Client: The target is bacterial 6-carboxy-5,6,7,8-tetrahydropterin synthase. How can a nanobody grip a site that mixes greasy side chains with polar groups and strand backbone, which are costly to bury without hydrogen-bond partners?

The target sequence is: MSYTIKIRQRFSAAHFLRSYKGKCESIHGHNYIVEVCLRGDKLKKIGLLYDFNEVKEAIKKILPDHQLLNKTLSFNPTCENLARYFYDKLKKNYPVTKVTVWETLDTGAEYEE

The starting nanobody is: QVQLQESGGGLVQAGGSLRLSCAGSGRTSEIFLMAWFRQAPGKEREFVSSILVENDLTVYRDSVKGRFTIARDNAANAVYLQMNSLKPEDTAVYYCAALLPFGTDFYWGQGTQVTVSS

Backbone model:
């Protein structure tokens, strides 16, 4: 028996698109939604798996908010790559099972192991 | 809620220089990126340069790199585009643009005409 908690955070960032030849052709902004799933089987005495505010602050610290993602990150900032990146960063300290990144209300990607 | 006004356009001979200015008013403290785009007659609007407010990190379209310099003045809520070694293909209406958090689109200025004669 296990519990899963879910936390959503938003951040805003820009990224540029490159042509097939690698040249910068345009720049776009997105309002990203990041959902993080944590799993555990033991609650604290007060009935919590984790303090939501504590987890939200940990997520907030790794989000590249107000950044140009192509310059801040060492990889092409697709939703797929962002989801994996946030998963790997958070997994170091939390039992993360899944990270989902939405670049619009309608389109997104998720990573789970 | 952001108003952008460009200035500094005009007619210049090939090889010459112009400096474009963009003044912002309204909710300018929330802007996190400023940019220049341009549109030539019959073509789609294209990216020219951008500057990140947090650390002044710049990006340039490859065709203008080394010739154009974007800079901003935080105290004046302004962004500038220094255009050197101008070519006839740089002829366009130049637009200032701004991104705010949690908005989906750029805010746009009215544009300023740049004409480079041979």
């Amino acid at each position: 028996m296990s519990y899963t908690i879910k936390i959503r955070q938003r951040f805003s960032a820009a990224h540029f698109l490159r042509s097939y030849k690698g040249k910068c052709e345009s720049i776009h902004g997105h309002n990203y939604i990041v959902e993080v799933c944590l799993r555990g089987d033991k609650l604290k005495k007060i009935g919590l798996l984790y303090d939501f505010n504590e987890v939200k602050e940990a997520i907030k610290k790794i989000l590249p908010d107000h950044q140009l993602l192509n310059k801040t990150l060492s990889f092409n900032p697709t939703c797929e790559n962002l989801a994996r990146y946030f998963y790997d960063k958070l997994k170091k300290n939390y039992p993360v099972t899944k990270v989902t990144v939405w670049e619009t209300l309608d389109t997104g990607a998720e990573y789970e192991e | 809620q952001v108003q952008l006004q460009e200035s500094g356009g005009g007619l210049v001979q090939a090889g010459g220089s112009l400096r474009l200015s963009c003044a912002g008013s309204g909710r300018t403290s929330e802007i996190f990126l400023m940019a220049w785009f341009r549109q030539a007659p019959g073509k789609e609007r294209e990216f020219v340069s951008s500057i990140l407010v947090e650390n002044d990190l710049t990006v340039y379209r490859d065709s203008v790199k080394g010739r154009f310099t974007i800079a901003r003045d935080n105290a004046a809520n302004a962004v500038y585009l220094q255009m050197n070694s101008l070519k006839p293909e740089d002829t366009a209406v130049y637009y200032c643009a701004a991104l705010l958090p949690f908005g989906t689109d750029f805010y746009w200025g009215q544009g300023t005409q740049v004409t480079v004669s041979s």

Consultant: It has to match both kinds of chemistry. Every effect on binding here comes from a calculation on modelled structures, not from an experiment. Numbering runs sequentially along each chain, not by an antibody scheme. Mutations are always in the binder, and each mutant is compared with the working design, the best so far.

Client: What do S50E, L57D and V59L do in CDR2?

Consultant: They are predicted to be very harmful, leaving no reliable pose. Originally S50 grazes target I27, L57 rests against target L68 and K71, and V59 meets target F16. Two acids beside hydrophobic residues may be costly, but neither is tested alone.

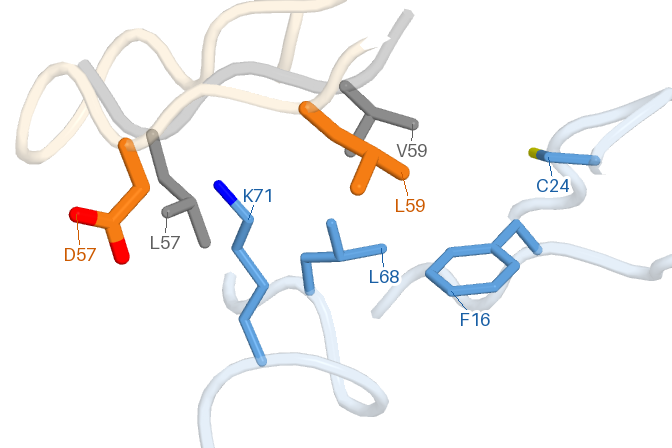
V59L and L57D near target F16, C24, L68 and K71, with old side chains gray, new ones orange and target residues blue. Each close-up shows one of several predicted models, with close polar atoms joined by dashes; the discussion ignores those that don't recur across predictions.

Client: What about L100N, F102D and G103S in CDR3?

Consultant: The predicted effect is positive, and this becomes the working design. Position 100 has no stable contact either way. D102 gives up F102's packing against target R10 and N31 and its backbone hydrogen bonds, while S103 keeps a backbone bond to N31. Binder P101 trades target H66 for S12 and gains its own backbone bond to N31, and binder L52 reaches target L68. The loop may simply sit better.

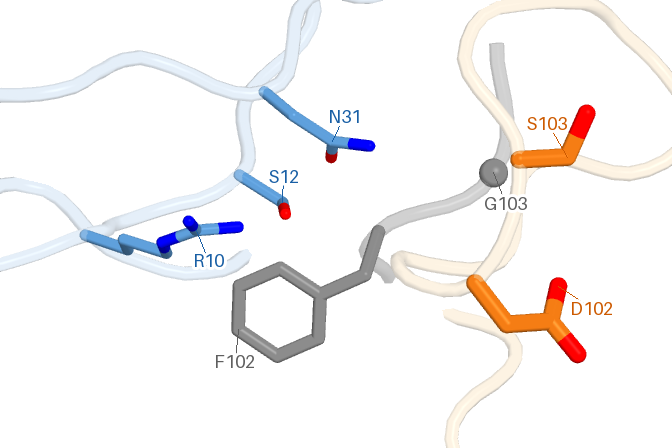
F102D and G103S with target R10, S12 and N31.

Client: And D102Y alone?

Consultant: It is predicted to weaken binding sharply. D102 has no lasting target contact, yet with tyrosine the complex cannot be modelled confidently. Lost contacts do not explain this.

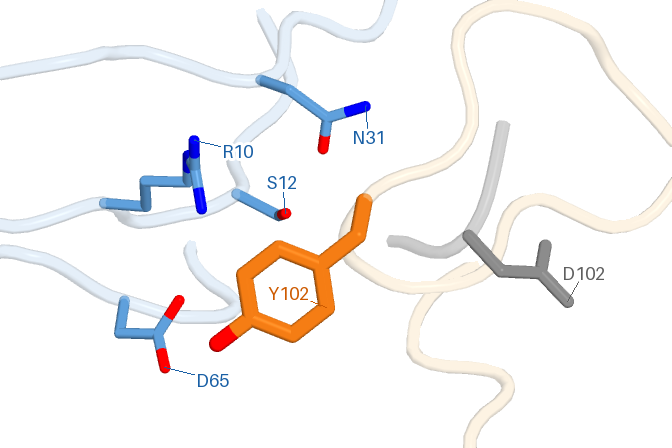
D102Y with target R10, S12, N31 and D65.

Client: How do F32I, P101G and T104N fare?

Consultant: The predicted effect is strongly negative, with no dependable pose. F32, in CDR1, ordinarily covers target S12, A13 and H66. P101 touches S12 and bonds to N31, and T104 brushes G29 and N31. Losing an aromatic ring and loosening CDR3 could both contribute.

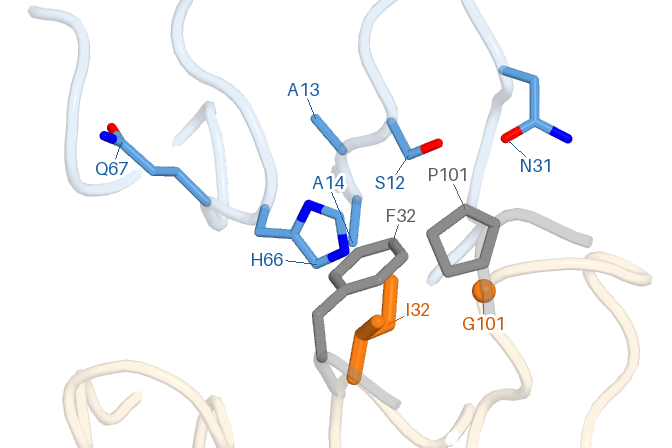
F32I and P101G with target S12, A13, A14, N31, H66 and Q67.

Client: Suppose the mutant has L52W, V59F and L99R?

Consultant: That set is predicted to be very harmful, and its placement is uncertain. In the working design, L52 contacts target Q67 and L68, V59 contacts C24, and L99 lies over G29. All three replacements are larger, so crowding is plausible.

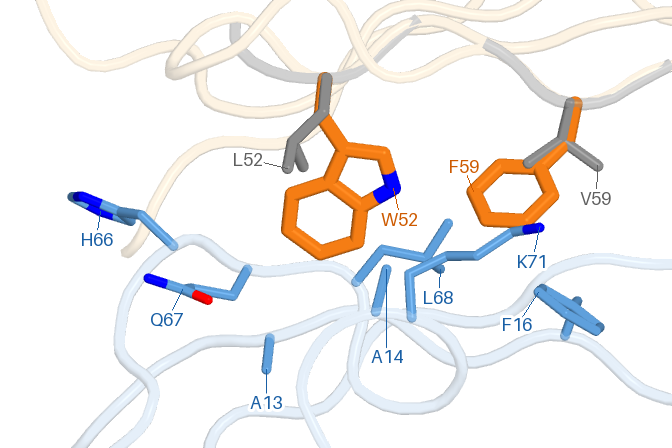
L52W and V59F, laid onto the earlier pose, with target A14, F16, Q67, L68 and K71.

Client: What happens with L99F, P101T and D102Y?

Consultant: These are predicted to strengthen binding, and all three carry forward. F99 extends leucine's contact with target G29 to H30, as a broad ring can. T101 loses S12 but keeps the backbone bond to N31, which Y102 just skims. Elsewhere, binder L33 gains target A14 and S50 settles against I27, while F106 leaves I27 and E54 swaps its Q67 hydrogen bond for contact with H66. Since D102Y alone fares badly, its effect apparently depends on its neighbors.

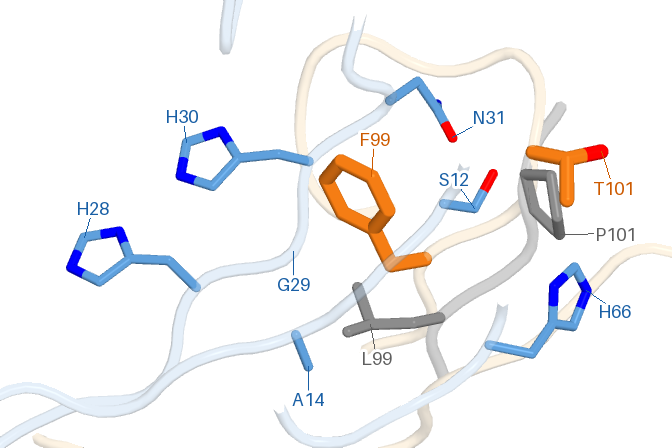
P101T and L99F with target S12, G29, H30, N31 and H66.

Client: And L52F, L57Y and T101D?

Consultant: Binding is predicted to weaken. F52 adds target A14 and I27 to leucine's contacts, Y57 retains L68 and K71, and D101 adds hydrogen bonds to R10, S12 and H66. However, binder L33 loses A14, and binder N100 loses a backbone bond it has been making to N31. The new contacts may displace more useful ones.

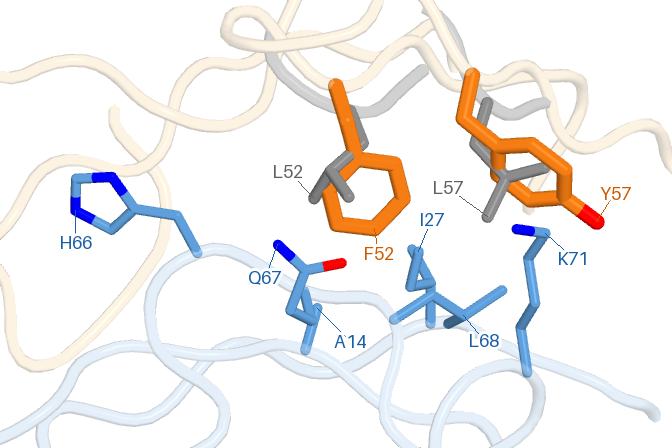
L52F and L57Y with target A14, I27, Q67, L68 and K71.

Client: What of F32E, F99L and Y102Q?

Consultant: A large negative effect is predicted, and no convincing pose emerges. The mutant removes rings from target S12, A13 and H66, from G29 and H30, and from the fringe of N31. Burying a charge at position 32 could add to the cost.

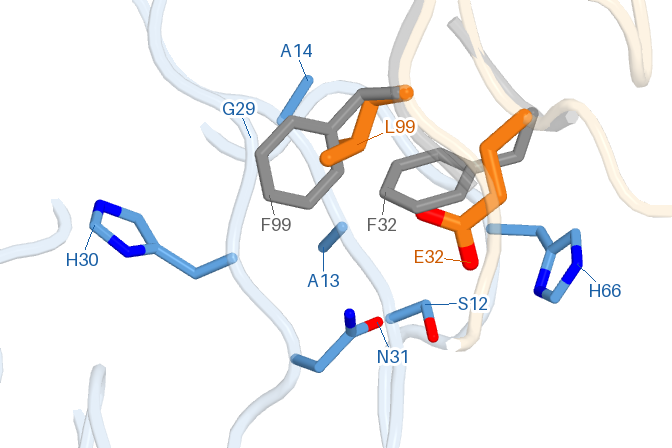
F32E and F99L, laid onto the earlier pose, with target S12, A13, G29, H30 and H66.

Client: Does T58E in CDR2 matter?

Consultant: It is predicted to be harmless, with no real gain, so T58 stays. Neither residue holds a contact with the target, which probably explains the tolerance.

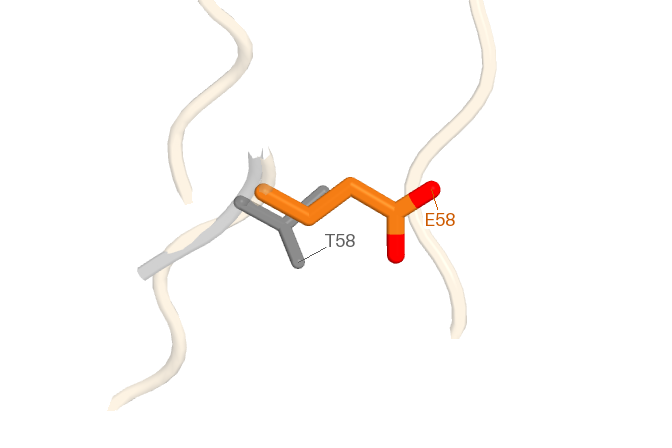
T58E, with no target residue close enough to draw.

Client: How about L33Y in CDR1?

Consultant: This single mutation is predicted to be very harmful. L33 fits against target A14 and I27, whereas tyrosine yields no trustworthy pose. That hydrophobic spot probably lacks room for a ring and its hydroxyl.

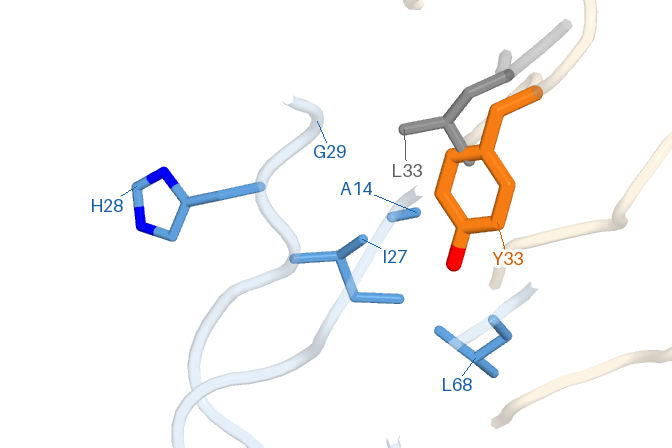
L33Y with target A14, I27, H28, G29 and L68.

Client: And F32Y next door?

Consultant: The predicted effect is negative. Tyrosine keeps phenylalanine's contacts with target S12, A13 and H66, and adds hydrogen bonds to N31 and the backbone of A13 and H30. Those bonds may not repay the cost of stripping water from the hydroxyl.

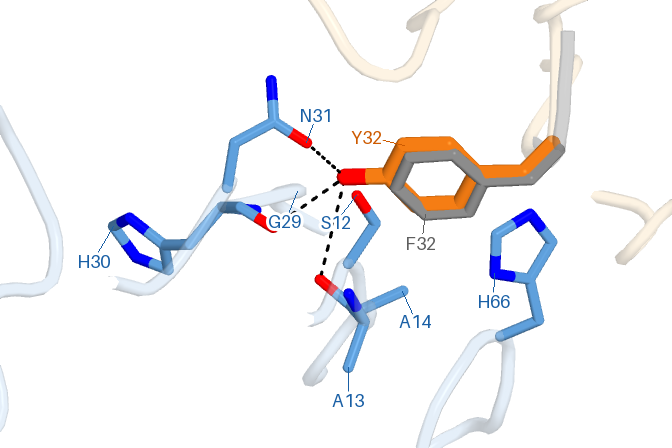
F32Y with target S12, A13, H30, N31 and H66.

Client: What do F32M, L52F and E54G give?

Consultant: They are predicted to weaken binding greatly, and the pose becomes unreliable. All three original residues touch the target's H66 to L68 loop, so that side of the interface may be disrupted, though no one mutation can be blamed.

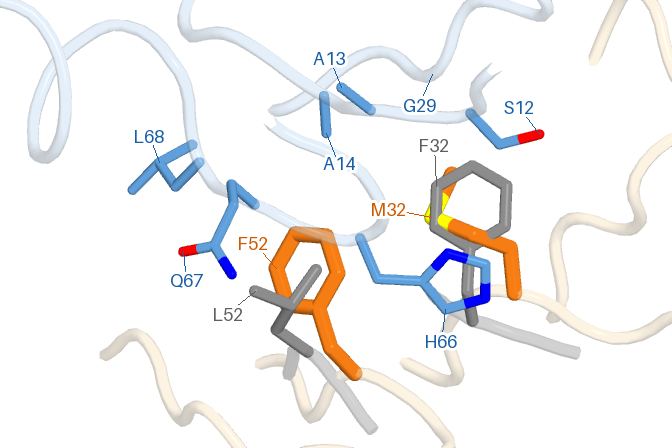
F32M and L52F with target S12, A13, H66, Q67 and L68.

Client: What does S103A do in CDR3?

Consultant: It is predicted to be helpful and joins the working design. The backbone bond to target N31 persists, and no contacts change. Perhaps the serine hydroxyl lacks a good partner, so a methyl suits the position better.

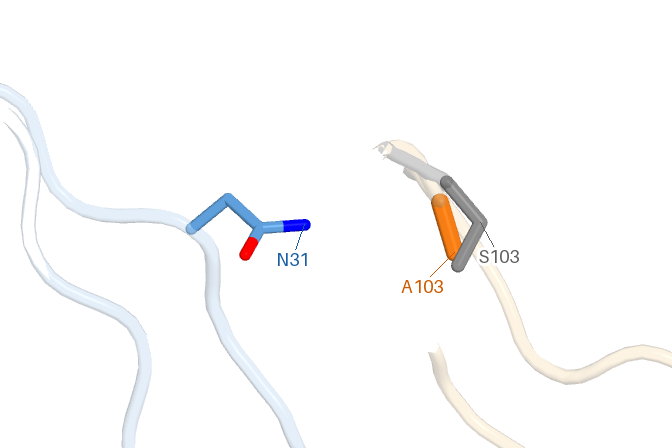
S103A with target N31.

Client: And F32M, T101D and Y102G together?

Consultant: The predicted effect is strongly negative. M32 keeps the ring's partners and adds target A14, and G102 only skirts S12 and N31. D101 bonds to S12 and touches H66, but both it and binder N100 lose their backbone bonds to N31. That loss may outweigh the additions.

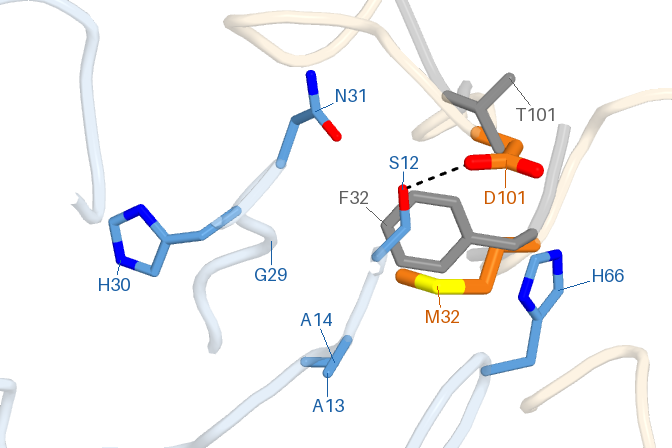
F32M and T101D with target S12, A13, A14, N31 and H66.

Client: How does the mutant with L52M, F99L and Y102Q compare?

Consultant: Much weaker binding is predicted. M52 adds target A14, but L99 loses H30, binder L33 loses I27, and Q102 stays as marginal to N31 as tyrosine. This is consistent with a useful ring at 99, without isolating it.

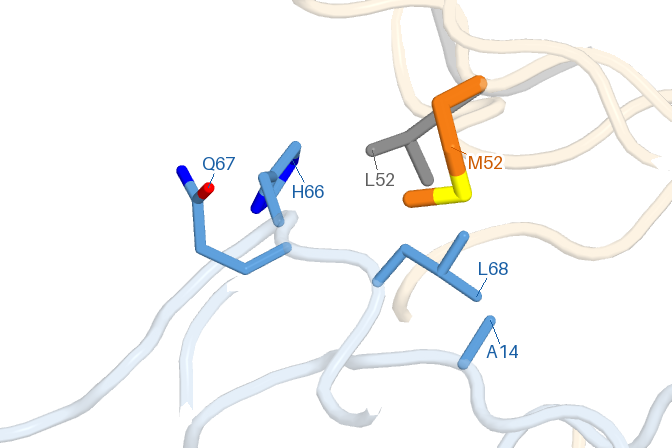
L52M with target A14, H66, Q67 and L68.

Client: What about L33D, L57P and Y102R?

Consultant: They are predicted to be highly harmful, with no credible pose. Aspartate replaces the leucine against target A14 and I27, proline replaces the one against L68 and K71, and arginine replaces a light touch on N31. A buried charge or a distorted CDR2 could be responsible.

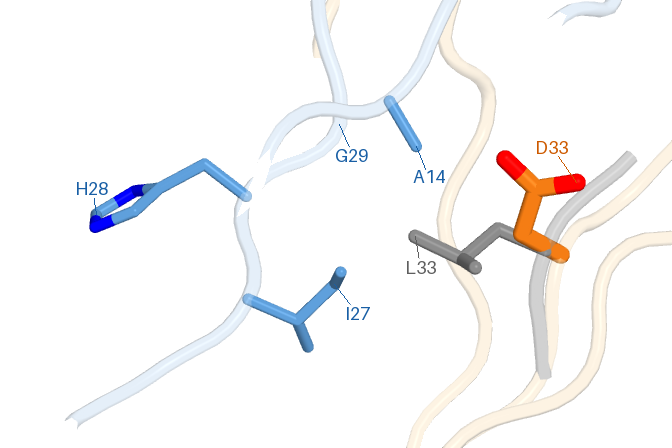
L33D, laid onto the earlier pose, with target A14, I27, H28 and G29.

Client: And L33I, T101S and A103V?

Consultant: Binding is predicted to weaken severely, and the model finds no settled pose. L33 normally meets target A14 and I27, while T101 and A103 bond to N31 through backbone. Even these conservative swaps may spoil the fit, since isoleucine and valine branch close to the main chain.

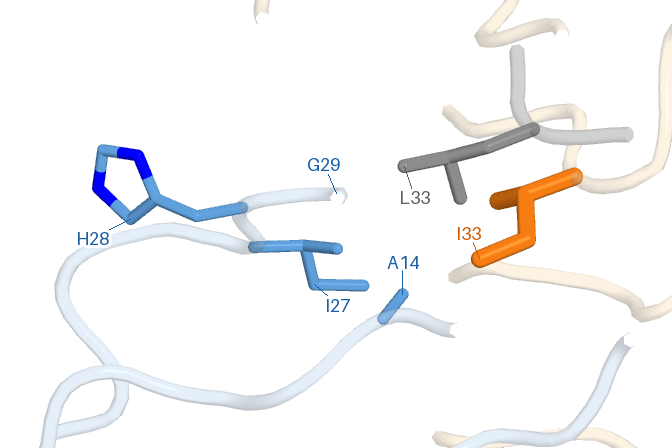
L33I with target A14, I27, H28 and G29.

Client: Which design comes out best?

Consultant: The working design carrying L99F, L100N, P101T, F102Y and G103A relative to the start. It is predicted to bind far better than the starting nanobody, with moderate confidence in the modelled interface.

Its sequence is: QVQLQESGGGLVQAGGSLRLSCAGSGRTSEIFLMAWFRQAPGKEREFVSSILVENDLTVYRDSVKGRFTIARDNAANAVYLQMNSLKPEDTAVYYCAAFNTYATDFYWGQGTQVTVSS

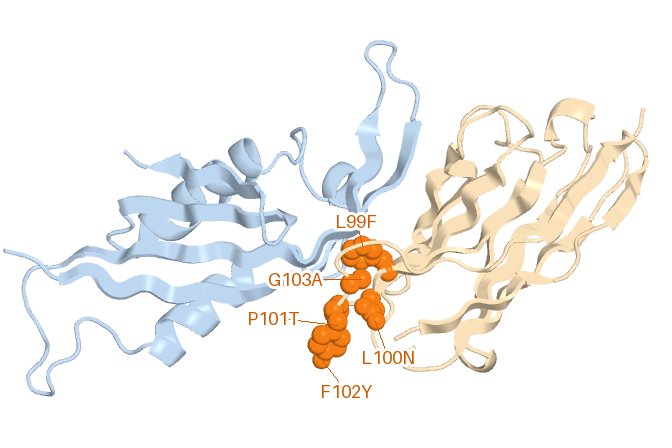
The final complex, with the target pale blue, the binder pale orange and side chains that differ from the start as orange spheres.

Client: So what does this target want from a binder?

Consultant: The predictions favor a CDR3 whose backbone hydrogen-bonds to target N31 through positions 100, 101 and 103, with alanine preferred over serine at 103. They favor phenylalanine at 32 against target S12, A13 and H66, leucine at 33 against A14 and I27, and, less certainly, phenylalanine at 99 over G29 and H30. Binder L52 and L57 cover the area around target L68 and V59 meets F16, while binder F37, F47, S50 and F106 surround target I27. Position 58 tolerates an acid, and the preference at 102 depends on context.

The predictions argue against tyrosine at 32 or 33 and, from combined mutations only, against charge or extra bulk at the hydrophobic contacts. They also discourage adding side-chain hydrogen bonds at the expense of the backbone bonds to target N31.